Student: The target is a bacterial CopG family transcriptional regulator.

Target sequence: MTTQQVTIELPEPIFRQLVRIAEATHQPVEALVTQSVISNLPPFTENAPTDIQPELLRMQTVDKDELKAIAYAQVEPSDRERHLNLLKKNEEDLLTAEERQELTALRLAADHLMLRKAYAWSILRWRGQRIPPLQDLPVSL

Starting nanobody: QLQLVESGGGLVQAGGSMRLSCAASRNIIWFIMGWHRQAPGKQRELVAKIDYRYIKYADSVKGRFTISRDNTKNTVYLQMNSLKVEDTAVYYCAASFQANTPRNWGQGTQVTVSS

Modelled complex:
């Protein structure tokens, strides 16, 4: 696993609280900071098909208005109608080979839409979650 | 912001071929990418679109035009074969989410097919 270093400056009260928690829990301050950052990142894309994972990661930098547009996107009505018609033909064993390829492509496009909508919603939800207020962090017992 | 720039238009004789390119300023994998055209005095119409692996063509161009994309180059192509005078139009690259309204348009490239 490759790691990278980042230098940050923390407000004095925040740093003092981290030190207090680190001492109480017998762990390094840097470990506590790392855990806090990881727990507040948007969802990882590991479960997505590998060919689209880089693009889902880039979605994490998209602005709120574009994320909402992605999250509320719907299948085009004419594509939905075509998809339903092909499904009916499939039930009747009337698909041509070309129509079977089209049905497969429509299903893949719908799955892709559903996946990017789910990630856009996940990112919107994570951006709505703030780092917990200091009073909600564990304190020495 | 997504910016789209078309290239490859010009003058071509009927029966000829031409390839249009659309360069995007950033990744396009989650967009529906498409080509639209507007002939003089007519409304802009969809020519072809690509939504992940699903491709749809206008009936007037099926079998003659091919849309493709290269996500590593953020580029969409329209290969136009067996061109007809009726294909004369300004061709626009467009990007949309599946709400049926393109959110981003290029400036357009003129295609003129002479007899």
């Amino acid at each position: 696993m490759t790691t990278q270093q980042v230098t940050i400056e923390l407000p004095e009260p925040i740093f003092r609280q981290l030190v207090r928690i680190a001492e109480a829990t017998h762990q390094p301050v840097e470990a506590l900071v790392t855990q806090s950052v990881i727990s507040n990142l948007p969802p990882f894309t590991e479960n997505a098909p590998t060919d689209i994972q880089p693009e889902l990661l880039r979605m994490q930098t998209v602005d709120k208005d574009e994320l909402k547009a992605i999250a509320y996107a719907q299948v085009e009505p004419s594509d939905r109608e075509r998809h339903l018609n092909l499904l009916k033909k499939n039930e009747e064993d009337l698909l041509t080979a070309e129509e079977r390829q089209e049905l497969t492509a429509l299903r893949l496009a719908a799955d892709h839409l559903m996946l990017r909508k789910a990630y856009a919603w996940s990112i919107l939800r994570w951006r709505g979650q703030r780092i917990p207020p200091l009073q909600d962090l564990p304190v020495s017992l | 912001q997504l910016q789209l720039v078309e290239s490859g238009g010009g003058l071509v004789q009927a029966g000829g071929s031409m390839r249009l390119s659309c360069a995007a300023s950033r990744n396009i994998i989650w967009f529906i990418m498409g080509w639209h055209r507007q002939a003089p005095g007519k409304q802009r119409e969809l020519v072809a679109k690509i939504d992940y692996r699903y491709i749809k063509y206008a009936d007037s161009v099926k079998g003659r035009f091919t849309i493709s994309r290269d996500n590593t180059k953020n580029t969409v192509y329209l290969q136009m074969n067996s061109l007809k005078v009726e294909d004369t139009a300004v061709y626009y690259c467009a990007a949309s989410f599946q709400a049926n309204t393109p959110r981003n348009w290029g400036q357009g490239t003129q295609v003129t097919v002479s007899s």

Tutor: Every structure and binding effect we discuss is a computational prediction, not a measurement.

Student: The first trial makes I29N and D51Y in the starting binder, our initial reference, numbering each chain sequentially. I29 in CDR1 rests against target E55; binder D51 in CDR2 grazes target A109 and R116. Keep or toss?

Tutor: Toss; predicted binding worsens. The variant cannot be placed reliably on the target, so its contacts offer no explanation.

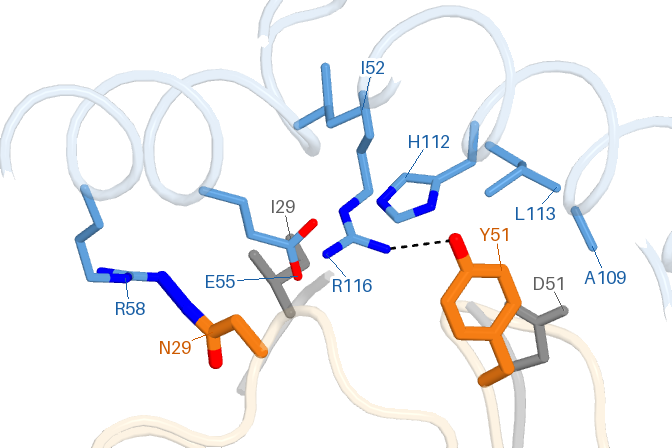
Binder edits I29N and D51Y, old side chains gray and new orange, with target residues including E55, A109 and R116 in blue. In every panel, a dashed line is a polar contact in that particular model; only those that persist from model to model count as bonds in the text.

Student: W30 in CDR1 touches target E55, R58, M59, V62, I70 and R116. Should W30L bind worse than the reference?

Tutor: No, it is predicted to bind far better, and becomes the reference. L30 still meets target E55, R58 and M59, and its backbone hydrogen-bonds to R116. Binder I29 also gains target P54 and R58. The smaller side chain probably lets the loop settle against this helical surface.

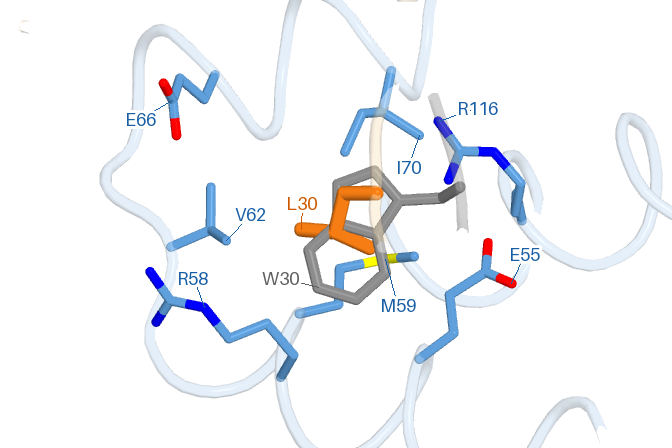
W30L beside target E55, R58, M59 and R116.

Student: Next come N27D and R53A. N27 lies against target R58, and R53 forms a salt bridge with target D51. Claim: variant and reference bind about equally. True or false?

Tutor: False; modelled binding improves, and both edits carry forward. D27 adds a salt bridge to target R58, while A53 trades its predecessor's bridge for nonpolar contact with target L108. Either could explain the gain.

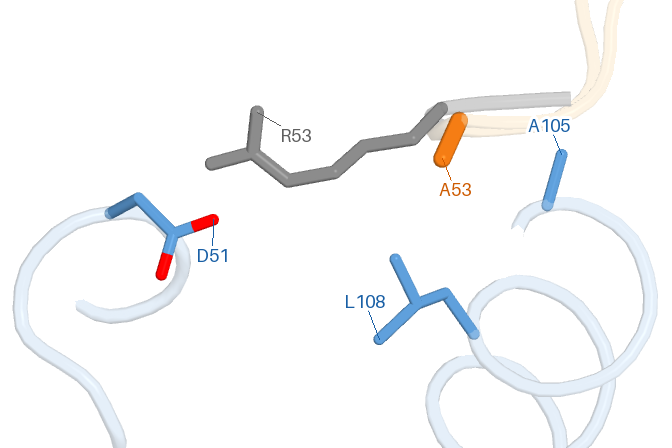
R53A near target D51, A105 and L108.

Student: What about L30W with Y52T? L30 meets target E55, R58, M59 and R116. Y52 hydrogen-bonds to target D51 and nestles against I52, L108, A109 and H112. Keep or toss?

Tutor: Toss; computed binding worsens greatly. W30 lacks the backbone bond to target R116. T52 bonds to that arginine but retains only H112 of tyrosine's partners. Both edits plausibly contribute.

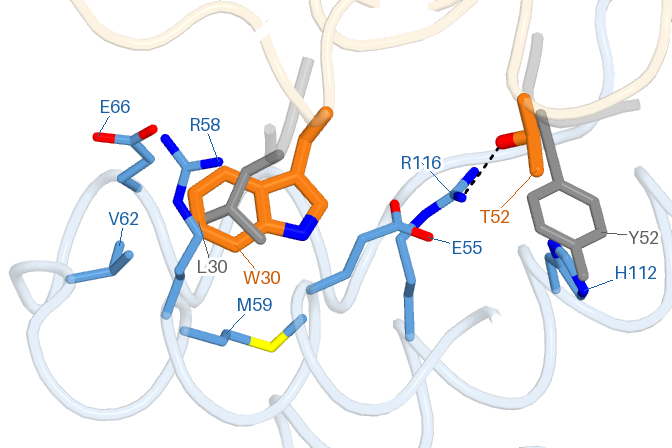
L30W and Y52T with target M59, H112 and R116.

Student: Take L30H and N100K, replacing that same leucine and a CDR3 asparagine touching target E76. Should this bind worse?

Tutor: Yes, far worse than the reference, by prediction. H30 meets target E55, M59 and I70 without the R116 bond, and K100 finds no stable partner. Histidine's polar ring may fit poorly, though the edits cannot be separated.

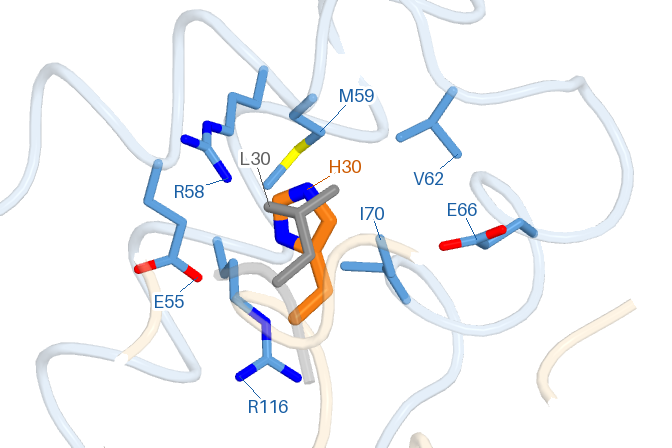
L30H among target E55, M59, I70 and R116.

Student: Now Q98G and N100G. Q98 skims target A73 and Q74, while N100 touches target E76. Claim: binding stays about equal. True or false?

Tutor: False; predicted binding is better, making this the reference. G98 still skims the same residues, G100's backbone hydrogen-bonds to target E76, and binder A99 now bonds backbone to backbone with target Q74. Glycine's flexibility may let the two loops align.

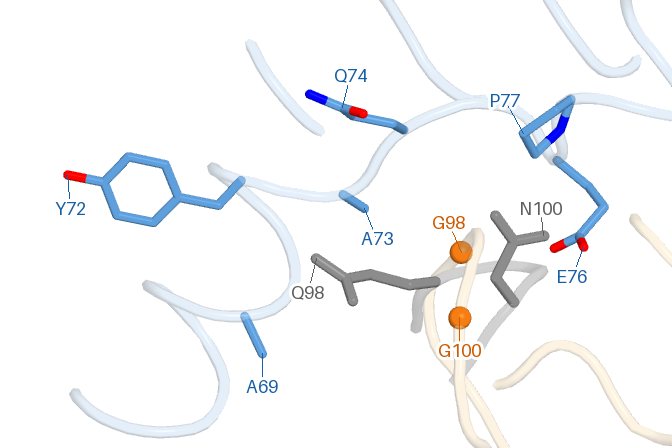
Q98G and N100G alongside target A73, Q74 and E76.

Student: Y54 in CDR2 leans on target D79, A105 and L106. Y54K: keep or toss?

Tutor: Toss; expected binding drops sharply. K54 touches target A109 and forms a salt bridge with D79, while binder K49 switches from D79 to target E76. Rearranging charge pairs apparently cannot replace the ring's nonpolar packing.

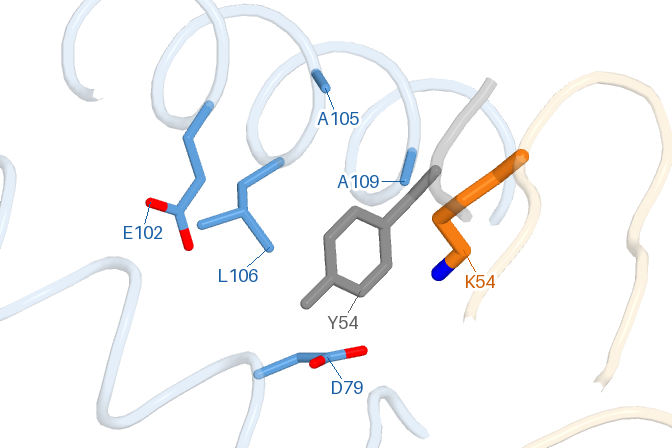
Y54K with target D79, A105, L106 and A109.

Student: L30Y and K49N replace the leucine beside target R58 and the lysine paired with target D79. Should that bind worse than the reference?

Tutor: Yes, it is modelled as much worse. Y30 reaches target E55, M59 and V62 but loses the R116 bond, and N49 has no lasting contact. A bulky ring and a missing charge could both hurt.

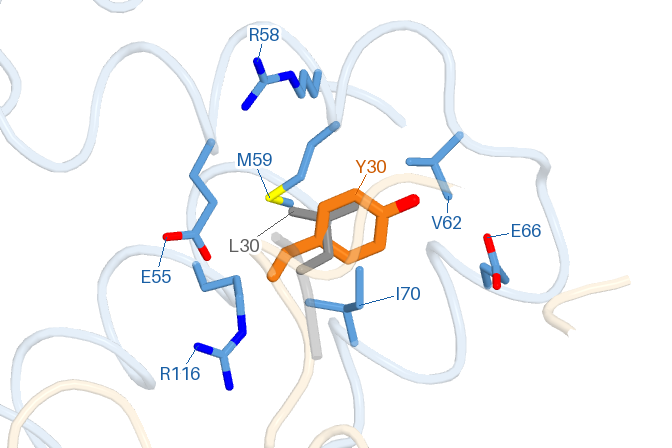
L30Y near target E55, R58, M59 and V62.

Student: Binder D51 sits near target D79, both negatively charged. Claim: D51S binds about as well as the reference. True or false?

Tutor: False; predicted binding is worse. S51 only brushes target A109, while binder Y52 loses A109 and G100 loses its bond to target E76. Despite the expected repulsion, aspartate may help shape CDR2.

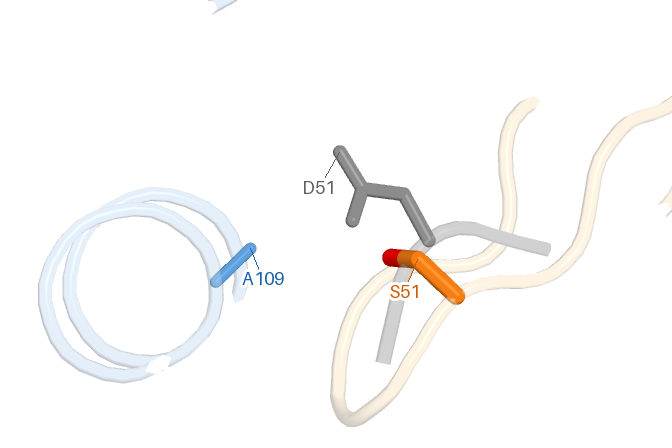
Binder edit D51S beside target A109.

Student: R26 in CDR1 forms a salt bridge with target E66. R26E: keep or toss?

Tutor: Either; computed binding is about the same, so the reference stays. E26 merely grazes target R58, and binder R103 also loses its bridge to target D65. These charge pairs seem to contribute little.

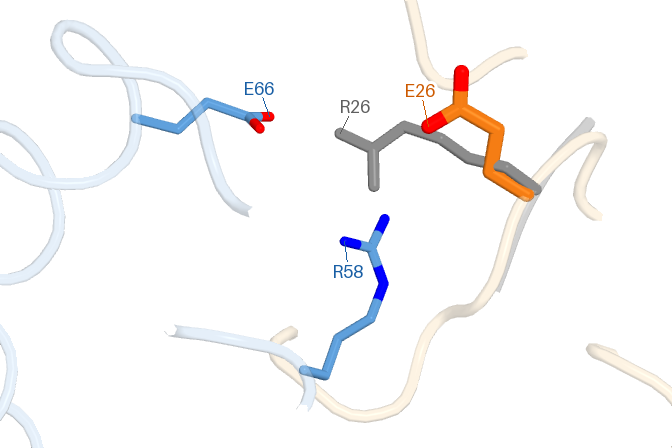
R26E with target R58 and E66.

Student: Consider D27Q and Y52M. D27 pairs with target R58, and Y52 spans target D51, I52, L108, A109 and H112. Should binding be worse?

Tutor: Yes, far worse in the prediction. Q27 holds target R58 with a hydrogen bond instead of a salt bridge, M52 retains only target H112, and binder L30 loses its backbone bond. Losing tyrosine's broad ring and hydroxyl is a likely contributor.

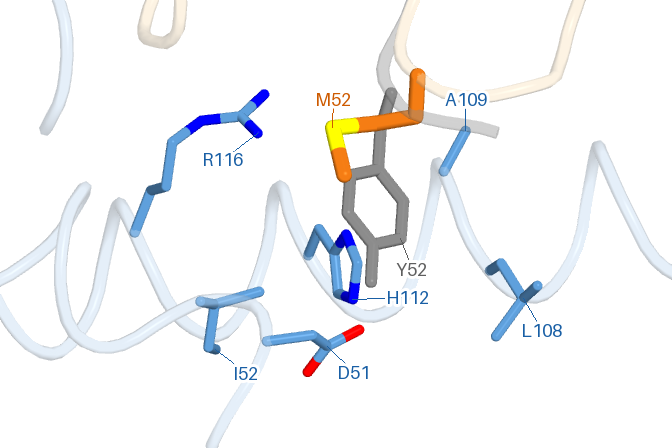
Y52M amid target D51, I52, L108, A109 and H112.

Student: R103 in CDR3 makes a salt bridge with target D65 and touches A69. Claim: R103K and the reference bind about equally. True or false?

Tutor: True, as modelled, and we retain R103. K103 has no settled contact and G100's bond to target E76 disappears, but binder T101 picks up target A69 and A73, perhaps compensating.

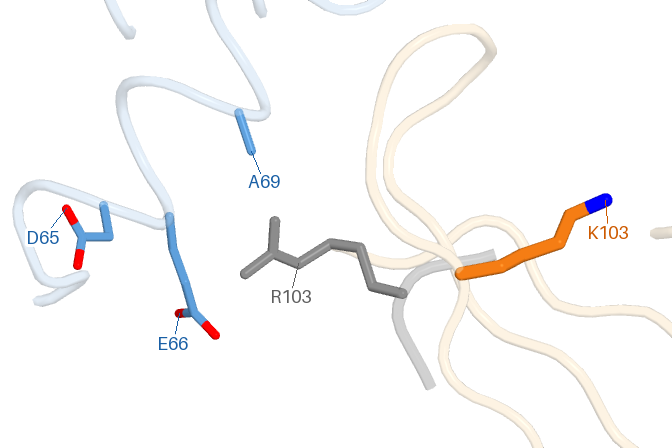
R103K near target D65, E66 and A69.

Student: L30R with K49E changes the leucine against target E55, R58 and M59, and the lysine bridging to target D79. Keep or toss?

Tutor: Toss; predicted binding is far worse. No trustworthy pose emerges, so repulsion, between R30 and target R58 or E49 and target D79, is only a guess.

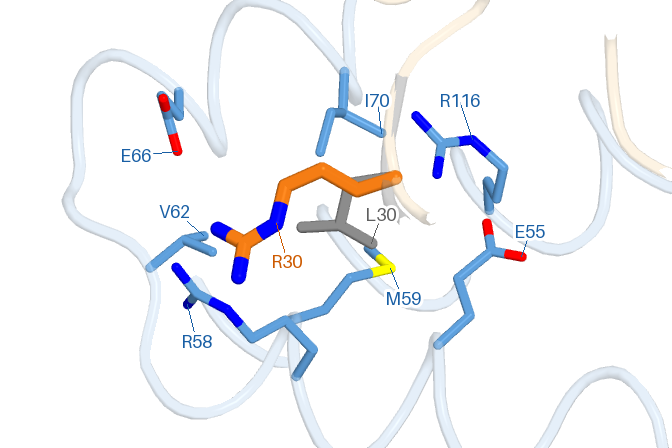
L30R, with the variant laid onto the reference's pose, near target E55, R58 and R116.

Student: Then I29F and A99P. I29 contacts target P54, E55 and R58; A99 bonds to target Q74's backbone and touches E76. Should this bind worse?

Tutor: Yes, it is expected to bind much worse. F29 keeps the same partners. P99 lies along target Q74, V75 and E76, but the backbone bonds from binder positions 99 and 100 vanish. Proline's rigidity and missing amide hydrogen could explain that, though F29 may share the blame.

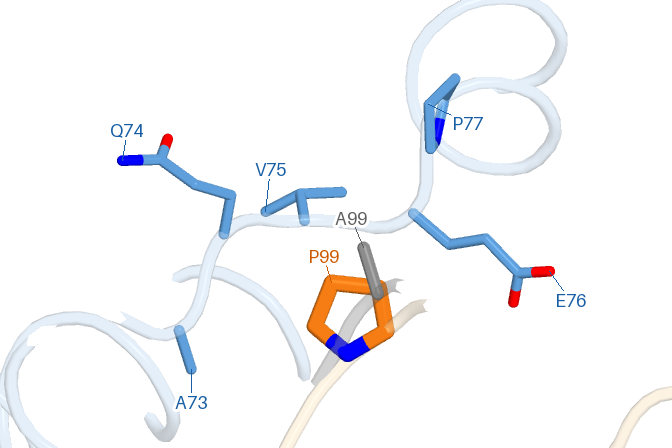
A99P alongside target Q74, V75 and E76.

Student: L30Y and Y52N replace the leucine by target M59 and the tyrosine bonded to target D51. Claim: binding is about equal. True or false?

Tutor: False; computed binding falls steeply. Y30 touches target R58, M59, V62 and I70 without the R116 bond, and N52 only hydrogen-bonds to target H112. Position 30 probably has too much bulk, and 52 too little.

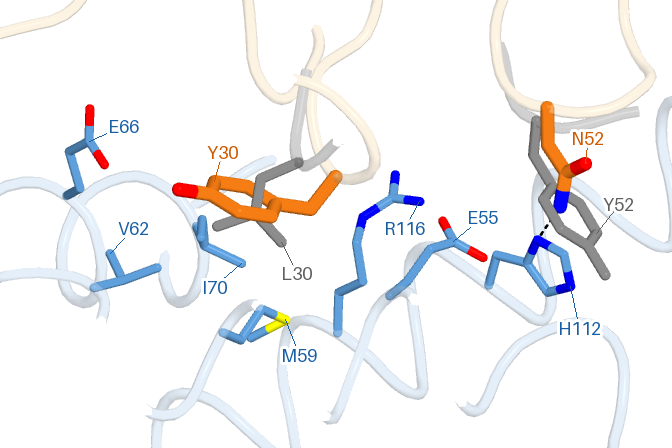
L30Y and Y52N with target M59, V62, I70 and H112.

Student: K56 in CDR2 hydrogen-bonds to target S78 and forms a salt bridge with D79. K56L: keep or toss?

Tutor: Toss; predicted binding worsens. L56 hardly reaches target D79 and can form neither polar interaction, which likely explains the loss.

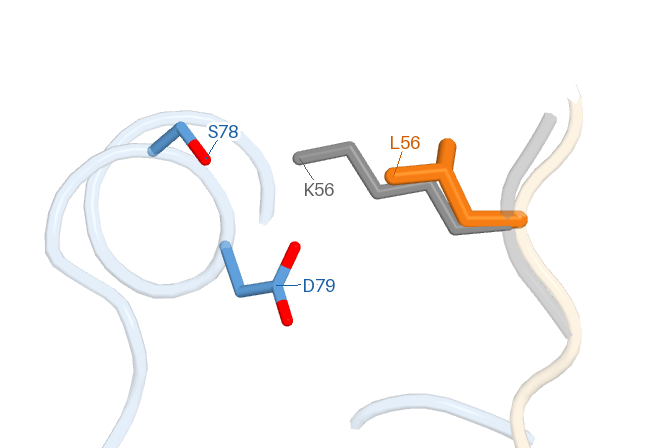
K56L beside target S78 and D79.

Student: Which design comes out best overall?

Tutor: The one carrying N27D, W30L, R53A, Q98G and N100G. It has a confidently modelled interface and is predicted to bind far better than the start.

Its sequence: QLQLVESGGGLVQAGGSMRLSCAASRDIILFIMGWHRQAPGKQRELVAKIDYAYIKYADSVKGRFTISRDNTKNTVYLQMNSLKVEDTAVYYCAASFGAGTPRNWGQGTQVTVSS

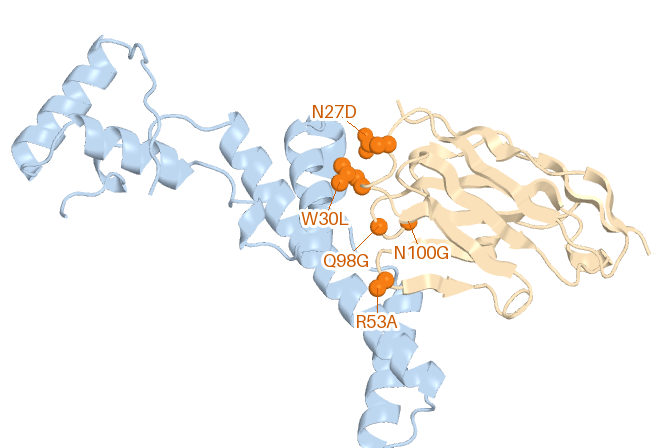
The whole final complex, target pale blue and binder pale orange, with side chains that differ from the start as orange spheres.

Student: What does this target want from a binder?

Tutor: In CDR1, the predictions favor leucine at 30 against target E55, R58 and M59, with I29 alongside and D27 facing target R58. In CDR2, they favor tyrosines at 52 and 54 and a small A53 against the target helix spanning A105 to H112, lysines at 49 and 56 by target D79, and keeping binder D51. In CDR3, they favor glycines flanking A99, allowing backbone bonds to target Q74 and E76. Binder F97 contacts target E66, A69 and I70 but is untested, while R26 and R103 each tolerate the edit tried.

Single edits support L30, D51, Y54 and K56 in the binder; the other preferences rest on paired edits. With that caution, the predictions argue against rings or arginine at 30, giving up either tyrosine or either lysine, and proline at 99.